# Minibinder design against Pseudomonas Cro

The target was the regulatory protein Cro from Pseudomonas, possibly a single domain of it, and the binder was a helical miniprotein of 86 residues.

Target sequence: MERISLSDFVTKIGQARVARALGCKPASIAKALKARRNIEVSVDTDGSCIAQEVRPFPSIAPDDLELQQAKSSSLA

Starting binder: SVDNKSLEQFINERIELAVKSAKSPKEREEYIHDGKLLVNDLKKYGAKLTEEEVQELVDMQKDPNLDFFLLKISIAGLFRKHRAAQ

Predicted starting complex, target first:
């Protein structure tokens, strides 16, 4: 499984092809890029793609957000 | 169909280029395997492609920026809706 950033992906094959690969609208891709979200795309052997957003850890601590993430019990 | 055979030859040529550039035996085997998956998709769904999708495949043949990894993704994207329509 290979990984590529969303911005590199769009630069290499264009927004329309990325949208088709991810099964979403081109406007969603454009919005994510404009917001500079850290999105990585994982590519499976058949060329299917899954996009995941990478966020900093530890999170910046507004009151409830940090507690909600801790309560989700994301064990490693 | 005849168009599918031309597209199959295109994919096989790109497999050969990727294999020639492979840095390890594992990478070479991955290129061959992934290439066969693309050919199988073309055989299964090629007749269902619209004129626009066929033109996109023709454009991919001429696009020097598409290495095998990017080509795999682009072609799989074209077949995504046809698989879902099954």

The site on Cro combined a helical surface (Phe9, Lys12, Ile13, Arg17, Arg20, Ala21, Leu22), strand residues (Glu2, Val43, Gly47, Ser48, Cys49) and loop residues (Gly23, Thr45, Asp46). The binder met it mainly with its fourth helix. Every structure and binding outcome here was computed, and none was measured. Each round applied one or two swaps to the current lead, the best binder up to that point.

Round 1. E56S and R80L replaced Glu56, which formed salt bridges with Cro's Arg17 and Arg20, and Arg80, which rested on Cro's Gly23. Predicted affinity decreased relative to the current lead, still the starting design. The variant had no reliable placement. Serine is too short and uncharged to keep those bridges, a plausible cost, though R80L may have contributed.

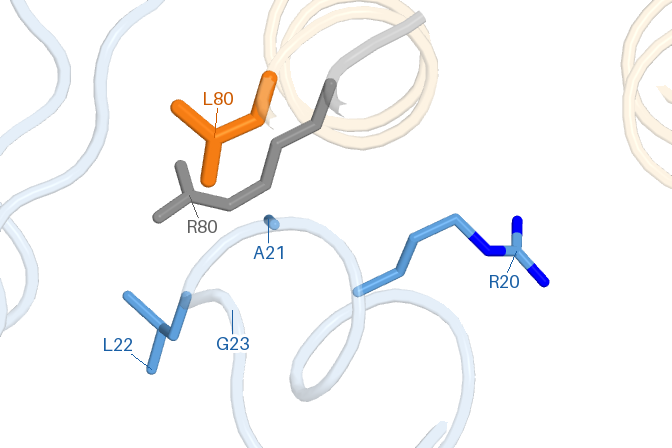
R80L beside Cro's Arg20, Ala21, Leu22 and Gly23, with the old side chain gray, the new one orange and target residues blue. These views use one predicted model apiece and draw its polar contacts as dashes; a bond that most other predictions lack is treated as absent in the text.

Round 2. D34E and R83A changed residues that only grazed Cro, Asp34 at its Thr45 and Arg83 at its Asp46. The result was predicted to be a looser binder than the current lead. Its position on Cro was uncertain, and such marginal contacts did little to explain the loss.

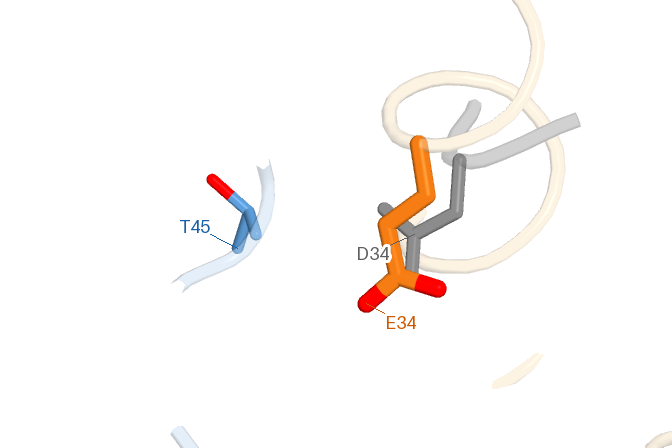
D34E near Cro's Thr45.

Round 3. I73V and R80S altered Ile73, which sat against Cro's Phe9, Val43 and Cys49, and Arg80, next to Cro's Gly23. This variant was the weaker predicted binder, with no dependable pose. Valine is one carbon smaller than isoleucine and may have underfilled the hydrophobic patch, but the swaps were not separated.

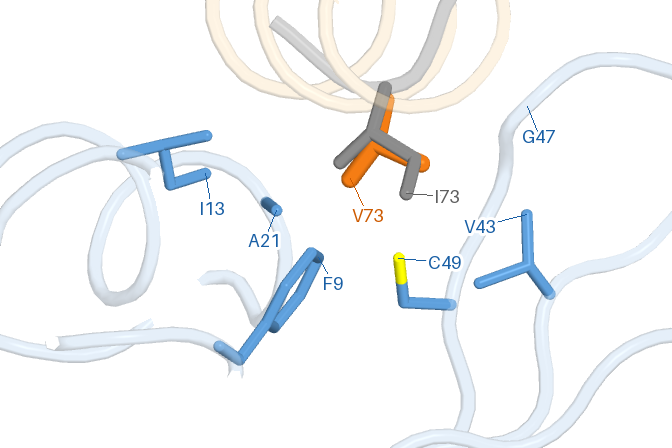
I73V among Cro's Phe9, Ile13, Val43 and Cys49.

Round 4. E56W and I73T revisited the binder's acid at Cro's Arg17 and Arg20 and its isoleucine at Cro's Phe9, Val43 and Cys49. The binder bearing them was expected to stick worse than the current lead. No clear complex emerged. Tryptophan removed the negative charge and threonine put a hydroxyl into a nonpolar patch, so either could have been responsible.

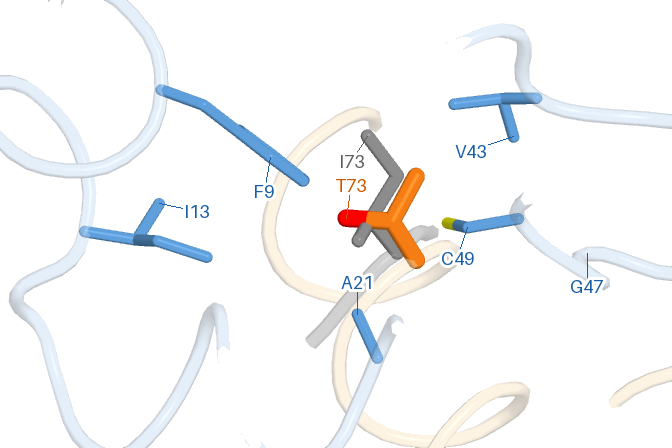
I73T among Cro's Phe9, Ile13, Val43 and Cys49.

Round 5. A76V enlarged the fourth-helix alanine that lay against Cro's Gly47. The prediction was greatly enhanced binding, and the variant became the current lead. Val76 kept the Gly47 contact, while the binder's Ile73 lost touch with Cro's Cys49. Glycine has no side chain, so valine's extra methyl groups probably filled space that alanine had left open.

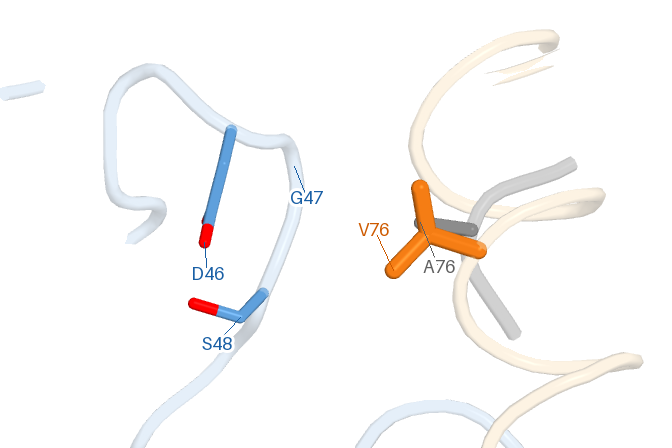
A76V beside Cro's Asp46, Gly47 and Ser48.

Round 6. E16K reversed the charge of a first-helix residue with no consistent contact with Cro. Computed affinity fell sharply against the current lead. Lys16 made no lasting contact either, so the interface offered no explanation. An effect on the binder's own fold or overall charge was possible.

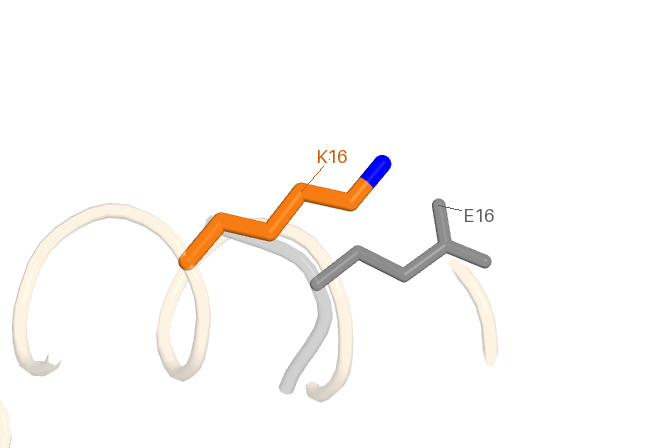
E16K, with no Cro residue close enough to draw.

Round 7. D63Y replaced the loop aspartate that formed a salt bridge with Cro's Arg17. The product was modelled as a much looser binder than the current lead, and it could not be placed with confidence. As a lone swap, it suggested that this position needed a small acid, whose pairing with arginine a bulky, neutral ring could not reproduce.

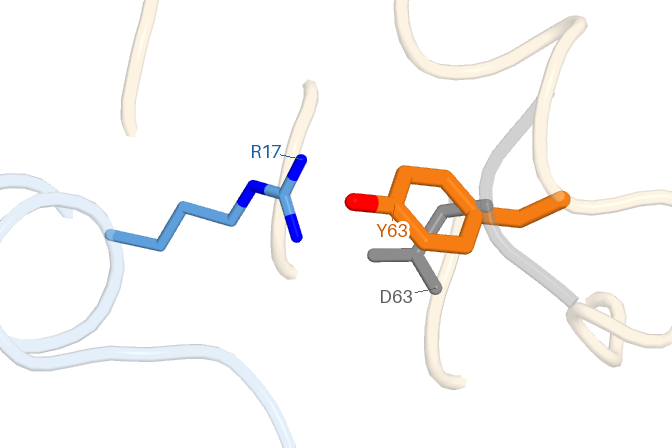
D63Y near Cro's Arg17, with the variant laid onto the earlier design's pose.

Round 8. S74T and L78F enlarged Ser74, which brushed Cro's Ile13 and Arg17, and Leu78, which leaned on Cro's Arg20. The variant was by far the weaker predicted binder and had no settled pose. An added methyl or an aromatic ring might each have crowded Cro's helix.

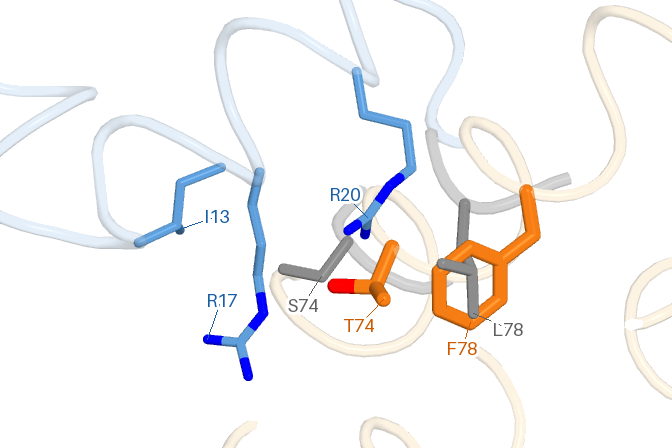
S74T and L78F facing Cro's Ile13, Arg17 and Arg20.

Round 9. M60Q and L70Y changed Met60, at the fringe of Cro's Arg17, and Leu70, which in the current lead lay against Cro's Lys12 and Ile13. This binder was expected to stick far worse, and its docking was uncertain. Tyrosine may have fitted leucine's space poorly, although the more polar residue at position 60 could also have mattered.

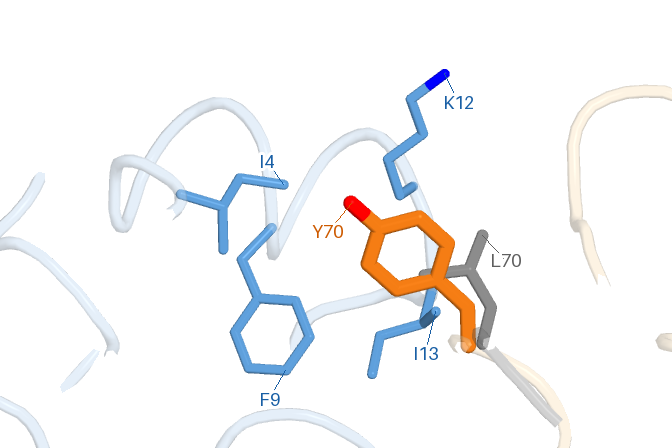
L70Y beside Cro's Ile4, Phe9, Lys12 and Ile13.

Round 10. L66I exchanged the loop leucine touching Cro's Ile13 for its isomer. The predicted call was severely reduced binding, with no trustworthy pose. Size and hydrophobicity were essentially unchanged, which pointed to shape. Isoleucine branches at the beta carbon, next to the backbone, and may have disturbed the loop or its fit to Cro.

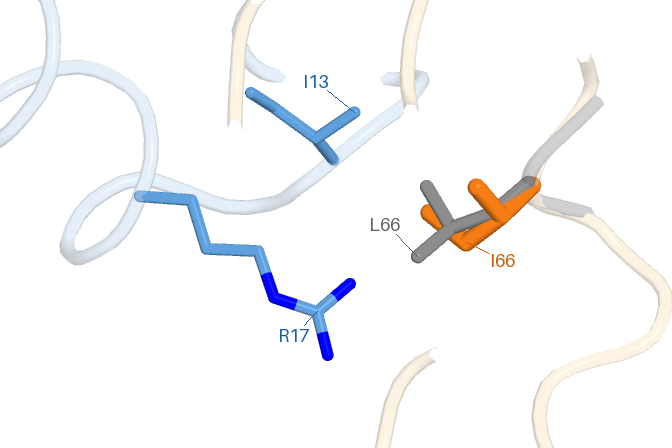
L66I near Cro's Ile13 and Arg17.

Round 11. L37K and R80H replaced Leu37, by then only skimming Cro's Asp46, and Arg80, which lay along Cro's Leu22 and Gly23. Predicted affinity dropped steeply from that of the current lead. No firm placement was found, so there was no evidence that the lysine paired with Cro's Asp46. Burying a charge or losing arginine's reach were both possible causes.

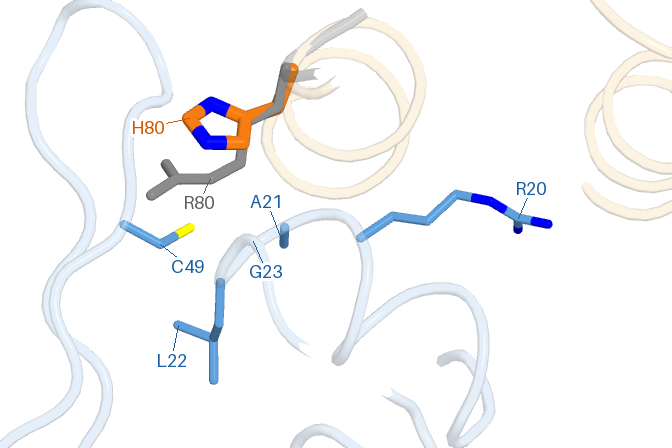
R80H beside Cro's Arg20, Ala21, Leu22 and Gly23.

Round 12. K72P replaced a fourth-helix lysine that hydrogen-bonded to the backbone of Cro's Thr45 and rested on its Gly47. The result was computed to be a far looser binder, without a well-defined complex. Proline cannot donate a hydrogen bond and tends to kink helices, so it probably both removed the contact and distorted the main binding helix.

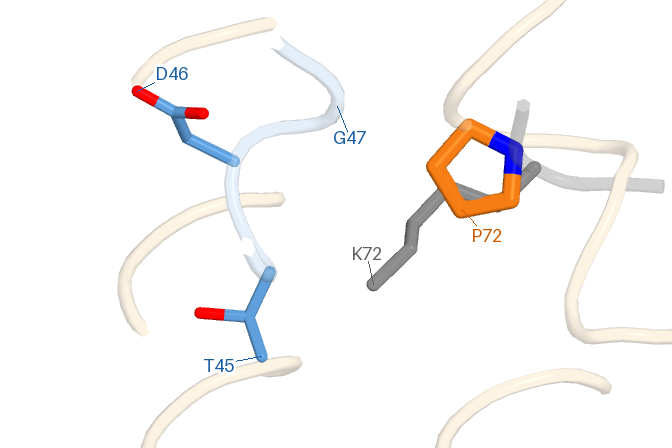
K72P beside Cro's Thr45, Asp46 and Gly47.

Round 13. D3S and G46A changed an N-terminal loop residue and a second-helix glycine, neither in regular contact with Cro. The variant was the stronger predicted binder and became the current lead, retaining Val76. The new residues also stayed off the target, leaving the gain unexplained by contacts. Alanine generally suits helices better than glycine, but neither swap was tried alone.

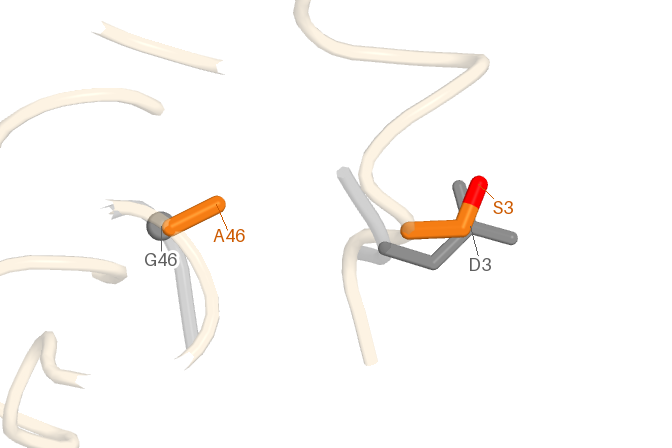
D3S and G46A, with no Cro residue close enough to draw.

Round 14. E56I and L66V altered Glu56, which both lay against and salt-bridged Cro's Arg17 and Arg20, and Leu66, on Cro's Ile13. The binder carrying them was predicted to stick much worse than the current lead. Its pose was unresolved. Losing the acid and putting another beta-branched residue in the loop each echoed earlier losses.

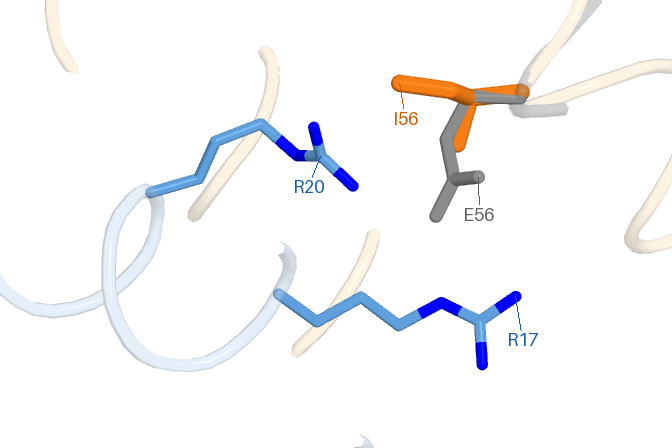
E56I near Cro's Arg17 and Arg20, with the variant laid onto the earlier design's pose.

Round 15. L66T and G77L changed the leucine on Cro's Ile13 and a fourth-helix glycine in faint contact with Cro's Arg20 and Ala21. The modelled effect was a large reduction in binding, with no convincing placement. Threonine was again beta-branched, and polar too. Leucine at position 77 may also have collided with Cro where glycine had allowed a close approach.

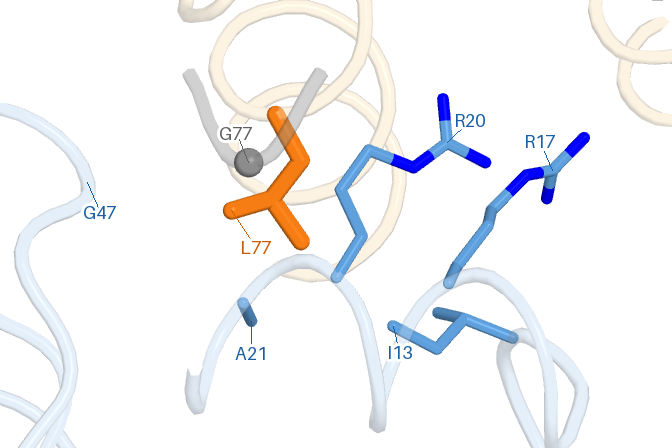
G77L facing Cro's Ile13, Arg17, Arg20 and Ala21.

Round 16. E56P and F69L replaced the third-helix glutamate bridging Cro's Arg17 and Arg20, and Phe69, which covered Cro's Glu2 and Val43. Expected affinity decreased markedly, and the complex was poorly defined. Proline removed the charge and may have bent the helix, while leucine offered less surface than the ring. Their shares of the loss were unknown.

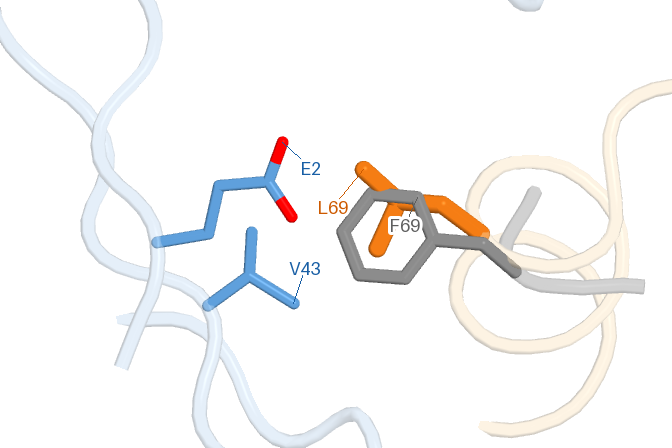
F69L beside Cro's Glu2 and Val43.

Round 17. D34Q and L70I changed Asp34, just within reach of Cro's Thr45, and Leu70, against Cro's Lys12 and Ile13. The product was a much looser predicted binder than the current lead. Gln34 hydrogen-bonded to the backbone of Cro's Thr45, and Ile70 kept only Cro's Ile13. The binder's Phe69 picked up Cro's Lys12 and its Val76 reached Cro's Ser48, but its Glu56 stopped packing against Cro's Arg17. The interface seemed to have shifted, and the added contacts did not make up for whatever was lost.

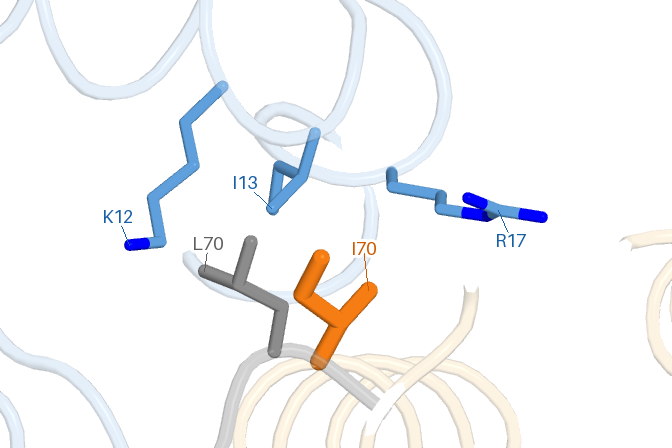
L70I beside Cro's Lys12, Ile13 and Arg17.

Round 18. L70I and K72P together replaced the leucine on Cro's Lys12 and Ile13 and the lysine at Cro's Thr45 and Gly47. The variant was computed to be much the weaker binder and lacked a reliable pose. K72P alone had done the same in round 12, so the proline was probably sufficient.

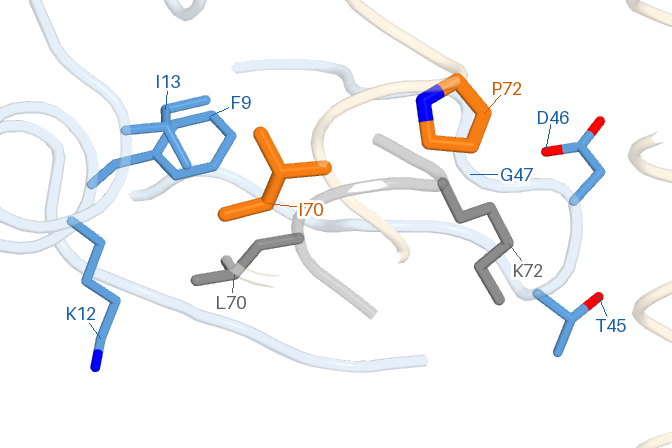
L70I and K72P near Cro's Lys12, Ile13, Thr45 and Gly47, with the variant laid onto the earlier design's pose.

Round 19. I15A and Q61K changed residues in the first and third helices, neither with a persistent contact on Cro. This binder was predicted to stick better than the current lead and replaced it. Ala15 and Lys61 likewise made no steady contact, so any benefit was presumably indirect and could not be assigned to either.

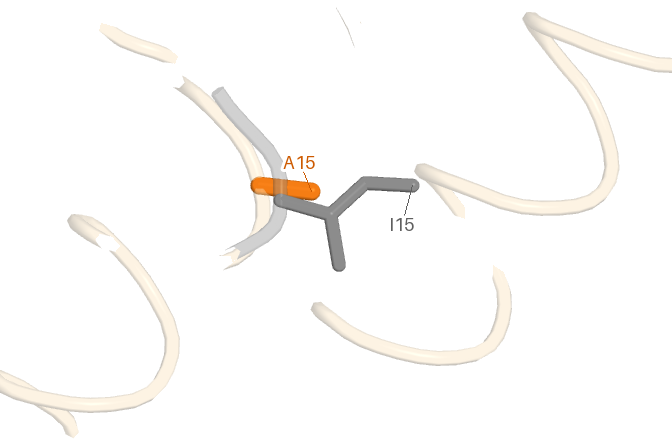
I15A, with no Cro residue close enough to draw.

The best design overall came from round 19 and carried D3S, I15A, G46A, Q61K and A76V. It was predicted to bind far better than the start, with a confidently modelled interface.

Final binder: SVSNKSLEQFINERAELAVKSAKSPKEREEYIHDGKLLVNDLKKYAAKLTEEEVQELVDMKKDPNLDFFLLKISIVGLFRKHRAAQ

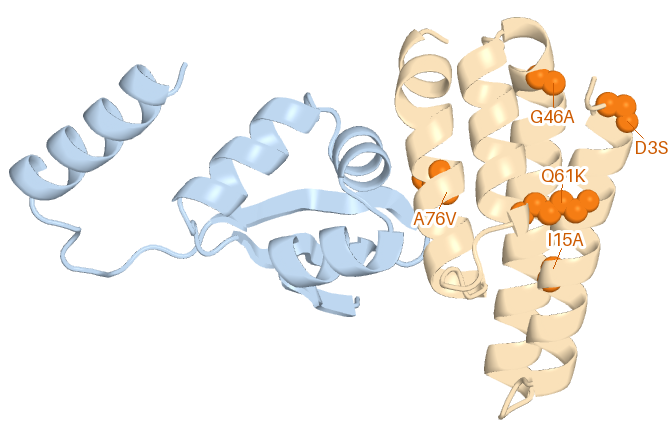
The final complex, with Cro pale blue, the binder pale orange and side chains that differ from the start as orange spheres.

Against Cro, the predictions favored a closely fitted hydrophobic face with acids beside it. Valine at binder position 76, over Cro's Gly47, was the only improvement traced to a single swap. The rest of that face was Leu66 on Cro's Ile13, Phe69 on its Glu2 and Val43, Leu70 on its Lys12 and Ile13, and Ile73 on its Phe9 and Val43. The binder's Glu56 paired with Cro's Arg17 and Arg20, and its Asp63 with Cro's Arg17. The long side chains of the binder's Lys72, Leu78 and Arg80 reached Cro's Thr45 backbone, Arg20 and Gly23, respectively. Support was most direct for Asp63, Leu66 and Lys72, since the other original residues were changed only in pairs.

The predictions disfavored removing either acid, beta-branching at binder position 66, proline in the binding helices and lysine at position 16. More tentatively, they argued against smaller residues at 69, 73 or 80, replacing leucine at 70, and extra bulk at 74, 77 or 78. Swaps away from the interface moved predicted binding in both directions, so they could not be assumed harmless.